Engineer: The target is a heavy-metal-associated domain-containing protein from Blautia sp.: NKTLVKVTVNVEGMMCGHCEAHVNKAIQAAFGAEDVVSSHENGTTVFSVPEKVDEAKVEEVIKEAGYEFKGITQE

The starting antibody Fv, numbered sequentially along its heavy (H:) and light (L:) chains, is: VH: QVQLQQPGAELVKPGASVKLSCKASGYTFTKDVAHWVKQRPGRGLEWIGRINTAKGKTAYNEKFKSKATLTVDKPSSTAYMALSSLTSADSAVYYCARALHDEYYVLHYWGQGTTLTVSS VL: QAVVTQESALTTSPGETVTLTCRSSTGAIKDFNPVNWVQEKPDHLFTGLIGGMFERIPGVPARFSGSLIGDKAALTITGGQTEDEAIYFCALMRNGLLVFGGGTKLTVL

Modelled complex:
């Protein structure tokens, strides 16, 4: 079973690779994910976890890191 | 040398509107962010909002959403803040601050401020 | 809504090192939080010092440095000079919005 859940977060306010690294660190710290990829050009942060995450917690993590949460999809 | 030019003073009557300007020189404004900040004596600094000069996208402090409108004129490298329905509470020094592309949330350069006086 | 707290006043002497702090009411400040430091000198002269927590803005004297100390952002002036007498503000970004601290008045005697 491919038990990993792909989480895609829509994030605004990332303007450069520096911002991407900061969001990656925030997500890694909160959820333990090691494969976090943020793209300021796409406005997304993508990571994989063994089971679905609490979407309200993701929203708070993004906001506390300084950026705007604009949506989330978990597959 | 980067310079942000703001008018030194504006005197307006209650109920009127004013459009404050912030003209940049010393580099091209195609990829920066203009921030606006209010300072009243004893009240510290209040962030009003920002505008992305390339795309015109804005973000506002909720307190100022009905008061301030941010725009930009790219050919003249000038950012504007319009303040409406002025009252004495709007009397303050208003600063623009500019951030370069790579660190849009950073307040790199500051204008010297416009002192706005709202008086009958 | 976040409240950003700074010391109201600090006193130092020329040649001494002083550290100003910046705390957020919503939680601990982390090394990945974007924190600005700005200096206000008399007659409303504002100068950016530090952006993104650690990065000195080009042209800012090397005696100014930004850091994280515990759960607070910090601005350290190493070997302070009389011209460093000023008010220092931090600004924290949360949810795409900037929040200024109340400012620290630094006196150099």
């Amino acid at each position: 079973n491919k038990t990993l859940v792909k989480v895609t977060v829509n994030v605004e306010g990332m303007m450069c690779g520096h911002c991407e690294a900061h969001v990656n660190k925030a997500i890694q710290a909160a959820f333990g994910a090691e494969d976090v990829v943020s793209s300021h050009e796409n406005g997304t942060t993508v990571f994989s976890v063994p089971e679905k995450v609490d979407e309200a917690k993701v929203e708070e993590v993004i906001k506390e890191a300084g950026y705007e949460f604009k949506g989330i999809t978990q597959e | 040398q980067v310079q942000l030019q703001q008018p030194g003073a504006e005197l307006v009557k209650p109920g009127a509107s004013v459009k404050l300007s912030c003209k940049a020189s010393g580099y091209t404004f195609t990829k920066d962010v203009a921030h606006w900040v209010k300072q009243r004596p004893g009240r510290g600094l209040e962030w009003i909002g920002r505008i992305n000069t390339a795309k015109g996208k804005t973000a506002y402090n909720e307190k100022f959403k009905s008061k301030a409108t941010l725009t930009v004129d790219k050919p003249s490298s000038t950012a504007y803040m319009a303040l409406s329905s002025l009252t004495s509470a709007d009397s303050a020094v208003y600063y623009c601050a500019r951030a370069l592309h790579d660190e849009y949330y950073v307040l790199h350069y500051w204008g010297q401020g416009t002192t706005l006086t709202v008086s009958s | 809504q976040a409240v950003v707290t700074q010391e109201s006043a600090l006193t130092t002497s020329p040649g001494e090192t002083v550290t100003l702090t910046c705390r957020s009411s919503t939680g601990a400040i982390k090394d990945f939080n974007p924190v600005n430091w700005v200096q206000e000198k008399p007659d409303h002269l504002f100068t950016g010092l530090i952006g993104g927590m650690f990065e000195r803005i080009p042209g800012v004297p090397a005696r100014f440095s930004g850091s994280l100390i515990g759960d607070k952002a910090a601005l350290t002036i190493t070997g302070g000079q009389t011209e460093d007498e000023a008010i220092y503000f931090c600004a924290l970004m949360r949810n795409g919005l900037l929040v200024f601290g109340g400012g620290t008045k630094l006196t150099v005697l």

Analyst: The structures and the effect of every mutation are computed predictions, not measurements.

Engineer: What does L:M53D do in the first trial?

Analyst: It is predicted to strengthen binding. L:Met53, in CDR-L2, has no lasting contact with the target, whereas aspartate hydrogen-bonds to target His18 and His22. A short carboxylate seems well suited to these histidines, a helical turn apart. L:Pro34 also gains contact with target Ala65. This design becomes the parent.

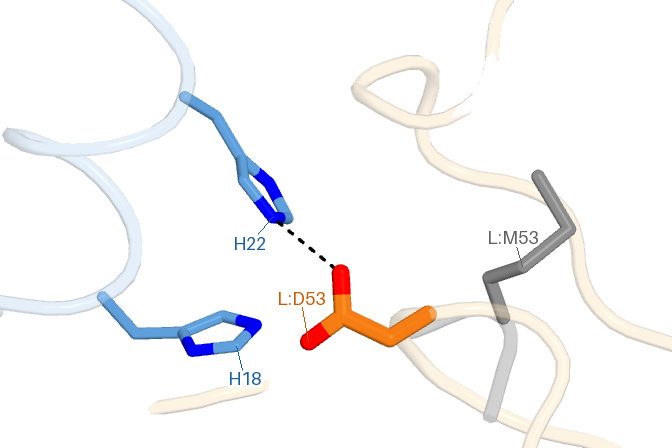
L:M53D with target His18 and His22, showing the old side chain in gray, the new in orange and target residues in blue. Here and below, any dashes link polar atoms that lie close in one sampled model; the text follows the consensus of the predictions, so the two can differ.

Engineer: What about L:G96T, in CDR-L3?

Analyst: Computed binding is essentially unchanged, so the parent stays. Threonine keeps glycine's main-chain hydrogen bond with target Gly66 and adds packing against target Tyr67 and Glu68, without evident benefit.

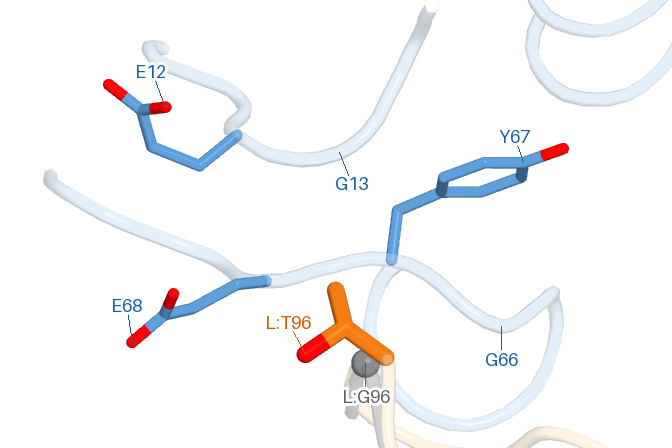
L:G96T beside target Gly66, Tyr67 and Glu68.

Engineer: And L:R94P with L:N95H, in the same loop?

Analyst: The modelled interaction gets much weaker. In the parent, L:Arg94 forms salt bridges with target Glu60 and Glu64, while L:Asn95 bonds backbone to backbone with target Lys63. The variant cannot be placed reliably on the target. Proline removes the charge and may distort the loop, but the mutations' effects cannot be separated.

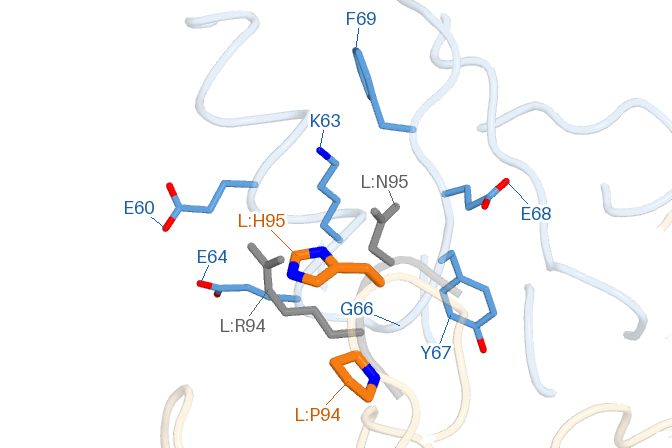
L:R94P and L:N95H near target Glu60, Lys63 and Glu64.

Engineer: How does L:T26D fare, in CDR-L1?

Analyst: It is predicted to bind more weakly. Threonine hydrogen-bonds to target Glu64, which aspartate only grazes, and L:Arg94 loses its salt bridge to target Glu60. Replacing a hydrogen-bond donor with a negative charge probably suits this acidic patch poorly.

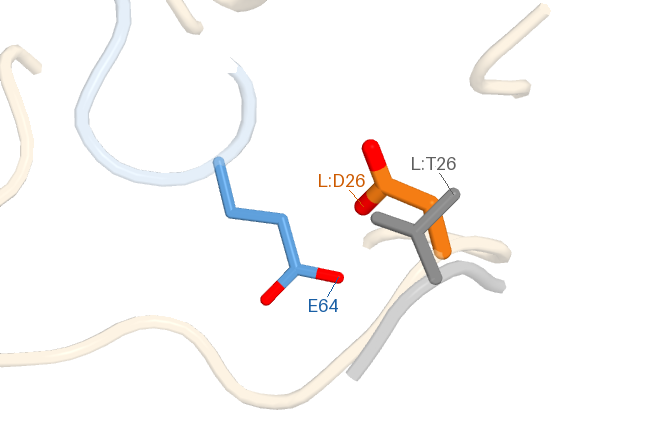
L:T26D with target Glu64.

Engineer: What happens with H:D102S and L:N95W together?

Analyst: Computed binding drops sharply. The parent's H:Asp102, in CDR-H3, rests against target Cys16, and L:Asn95 against target Lys63. Tryptophan may be too bulky there, but no dependable complex emerges to show which mutation matters.

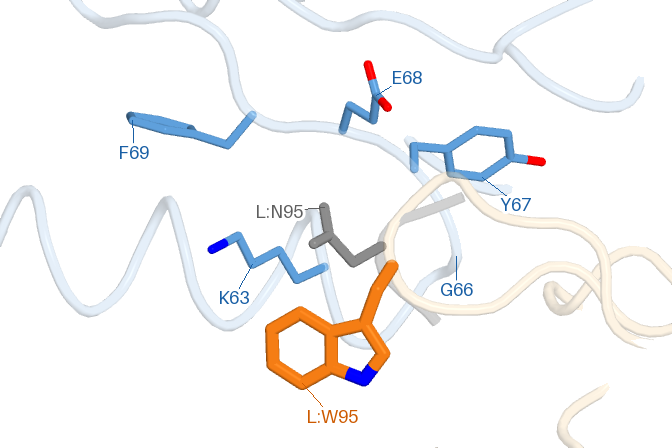
L:N95W near target Lys63, Gly66 and Tyr67.

Engineer: What does L:D53W give?

Analyst: It is predicted to weaken binding. Tryptophan lies against target His18, Cys19 and His22 but gives up aspartate's hydrogen bonds to the histidines. Neither that packing nor a new salt bridge from H:Arg50 to target Glu68 appears to compensate.

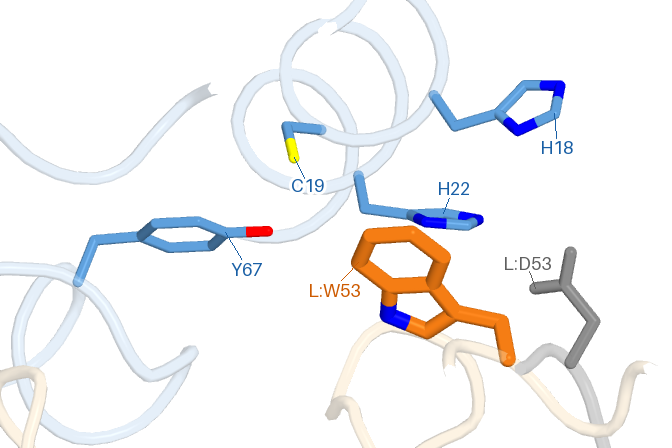
L:D53W with target His18, Cys19 and His22.

Engineer: How about L:R94H plus L:G96F?

Analyst: That pair is predicted to bind far more weakly. Histidine loses arginine's salt bridges and hardly reaches target Lys63 and Glu64. Phenylalanine contacts target Glu12, Gly13, Tyr67 and Glu68, but lacks glycine's backbone bond to target Gly66. Either loss could be responsible.

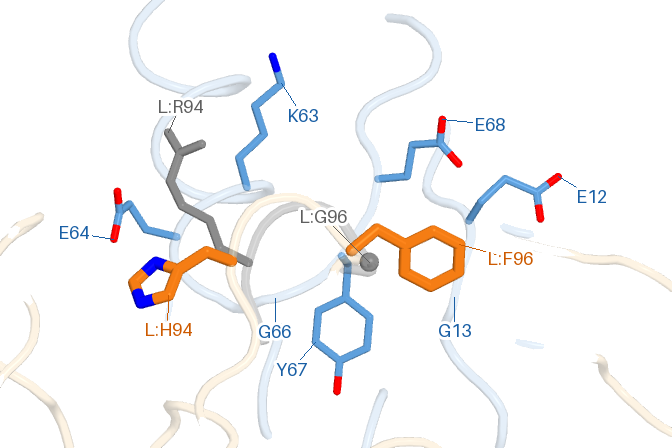
L:R94H and L:G96F among target Glu12, Lys63, Glu64, Gly66 and Tyr67.

Engineer: And H:H101P with L:F32Y?

Analyst: The modelled interaction stays about level, and neither is kept. H:His101, in CDR-H3, only brushes target Met15, so proline's lack of contact probably costs little. In CDR-L1, tyrosine retains phenylalanine's packing against target His22, Lys25 and Ala26, though not Ala29.

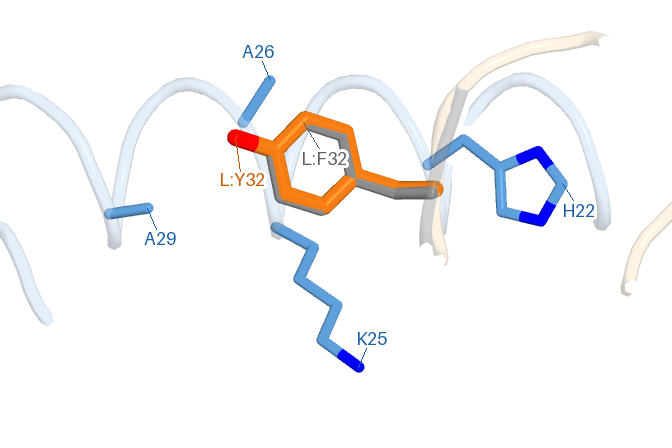
L:F32Y with target His22, Lys25, Ala26 and Ala29.

Engineer: What comes of combining H:D102L and L:N95H?

Analyst: They are predicted to weaken binding greatly. The parent's residues touch target Cys16 and Lys63 respectively, but the variant's placement is too uncertain to assign contacts. Every trial replacing L:Asn95 so far behaves this way, which casts suspicion on that position, although it never changes alone.

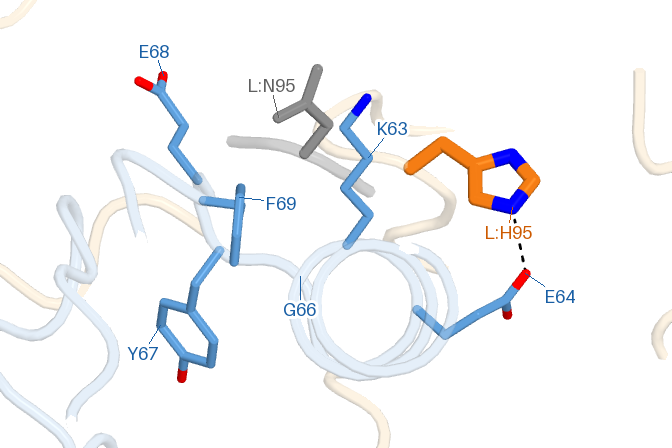
L:N95H near target Lys63, Glu64 and Gly66.

Engineer: What is the effect of L:D53L?

Analyst: Computed binding goes down. Leucine loses the hydrogen bonds to target His18 and His22 and finds no stable contact instead. It is close to aspartate in size, and methionine and tryptophan also trail aspartate, so polarity looks like the useful property here.

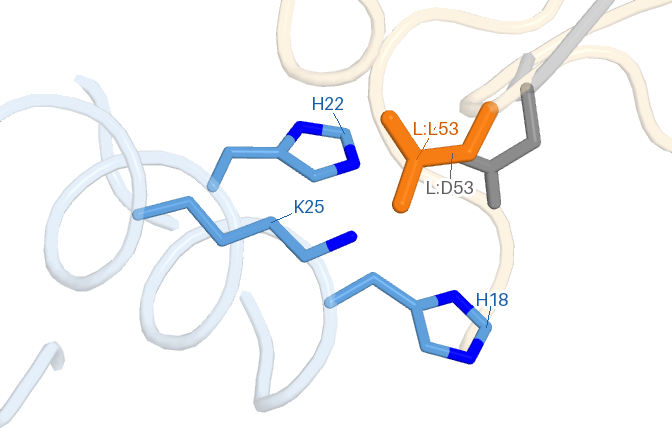
L:D53L with target His18, His22 and Lys25.

Engineer: How do L:M93L and L:R94Y do together?

Analyst: The variant is predicted to bind more tightly and becomes the parent. In CDR-L3, leucine keeps methionine's contact with target Gly66 but not Tyr67. L:Tyr94 lies along target Lys63 and Glu64 as arginine does, with a hydrogen bond to target Glu60 replacing the salt bridges. L:Thr26 now touches target Glu64 without hydrogen-bonding. A positive charge at L:94 thus seems dispensable, though neither mutation can take the credit alone.

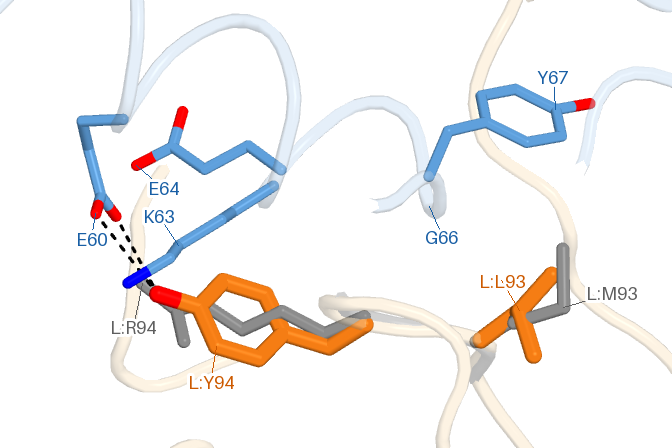
L:M93L and L:R94Y with target Glu60, Lys63, Glu64, Gly66 and Tyr67.

Engineer: What about H:H101F with L:F32L?

Analyst: The modelled interaction gets weaker. H:Phe101 lacks histidine's faint contact with target Met15. L:Leu32 still meets target His22, Lys25 and Ala26 but no longer Ala29. Hydrogen bonds also disappear between H:Tyr104 and target Gly13, and between L:Asp53 and target His18. An aromatic ring at L:32 may seat the helix better, but the heavy-chain mutation could equally be the cause.

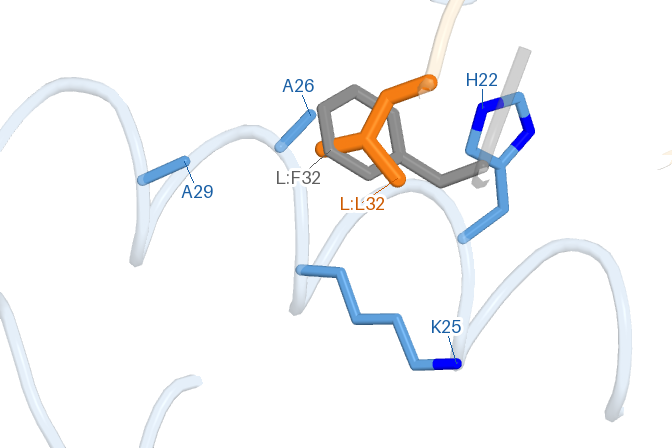
L:F32L beside target His22, Lys25, Ala26 and Ala29.

Engineer: And L:P34M, in CDR-L1?

Analyst: Computed binding goes up by a large margin, making this the parent. Local contacts don't explain it: proline sits against target Ala65 and Gly66, while methionine merely skims target His22. The gain may come from the heavy chain settling differently. H:Arg50 now meets target Met15, H:Tyr104 replaces H:Asp102 against target Cys16, and H:Tyr105 takes over from H:Tyr104 in bonding to the backbone of target Gly13.

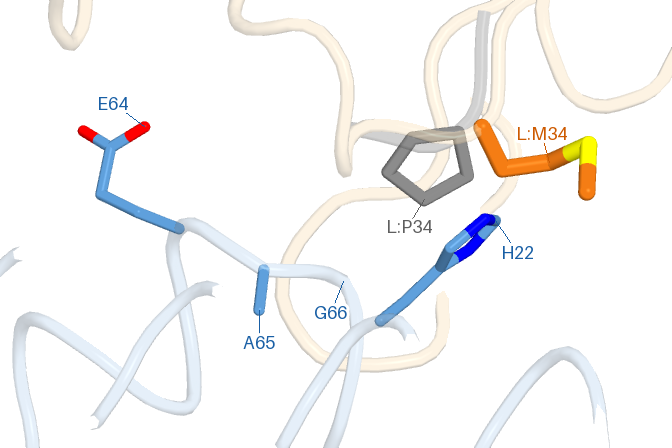
L:P34M with target His22, Ala65 and Gly66.

Engineer: What does L:F32Y do by itself on this parent?

Analyst: Predicted binding hardly moves, so phenylalanine stays. Both residues make a backbone hydrogen bond with target His22 and cover target His22, Lys25 and Ala26. H:Asp102 regains contact with target Cys16, but the added hydroxyl seems to contribute little.

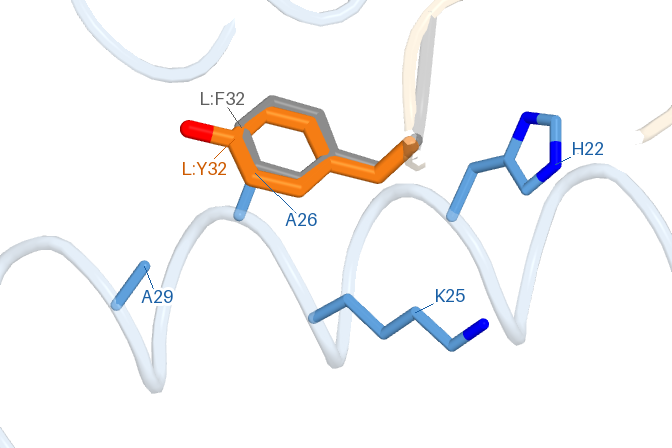
L:F32Y alongside target His22, Lys25 and Ala26.

Engineer: How about L:G27Y, also in CDR-L1?

Analyst: Computed binding holds roughly steady, and the parent is retained. Tyrosine leans against target Glu64, which glycine scarcely reaches, but L:Thr26 loses the hydrogen bond it makes to that glutamate in this parent. The changes may cancel.

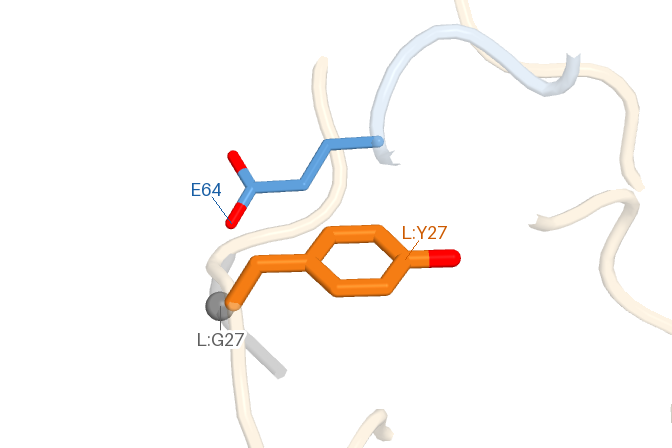
L:G27Y with target Glu64.

Engineer: Which design comes out best overall?

Analyst: The one carrying L:P34M, L:M53D, L:M93L and L:R94Y, which has a confidently modelled interface and is predicted to bind far more tightly than the start: VH: QVQLQQPGAELVKPGASVKLSCKASGYTFTKDVAHWVKQRPGRGLEWIGRINTAKGKTAYNEKFKSKATLTVDKPSSTAYMALSSLTSADSAVYYCARALHDEYYVLHYWGQGTTLTVSS VL: QAVVTQESALTTSPGETVTLTCRSSTGAIKDFNMVNWVQEKPDHLFTGLIGGDFERIPGVPARFSGSLIGDKAALTITGGQTEDEAIYFCALLYNGLLVFGGGTKLTVL

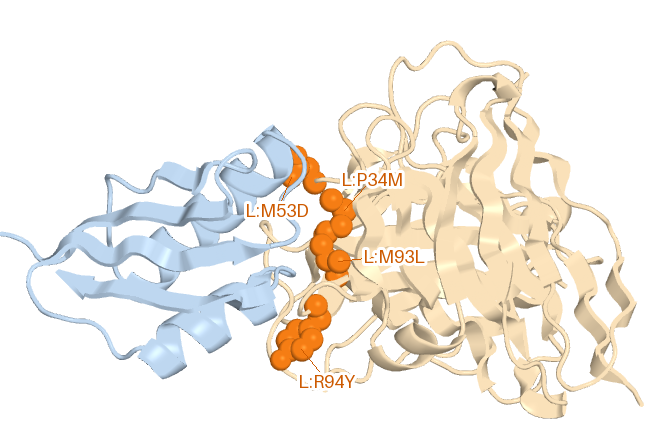
The whole final complex, with the target in pale blue, the binder in pale orange and side chains that differ from the start as orange spheres.

Engineer: So what does this target want from a binder?

Analyst: Along the target helix bearing His18 and His22, the predictions favor aspartate at L:53 as a short hydrogen-bonding partner, and accept either phenylalanine or tyrosine at L:32.

Around target Lys63 to Tyr67, they favor neutral hydrogen-bonding groups at L:Thr26 and L:Asn33, packing from L:Leu93 paired with L:Tyr94, and intact backbone bonds from L:Asn95 and L:Gly96. Methionine is strongly preferred to proline at L:34, probably for indirect reasons.

On the heavy chain, H:Val33, H:Arg50, H:Tyr104 and H:Tyr105 surround target Met15, and H:Lys57 pairs with target Glu12, though no trial tests alternatives there.

The predictions argue against hydrophobic residues at L:53 and aspartate at L:26. On the evidence of paired mutations only, they also discourage replacing L:Asn95 or H:Asp102, or combining L:His94 with L:Phe96. Extra packing that costs an existing hydrogen bond tends to bring no predicted gain.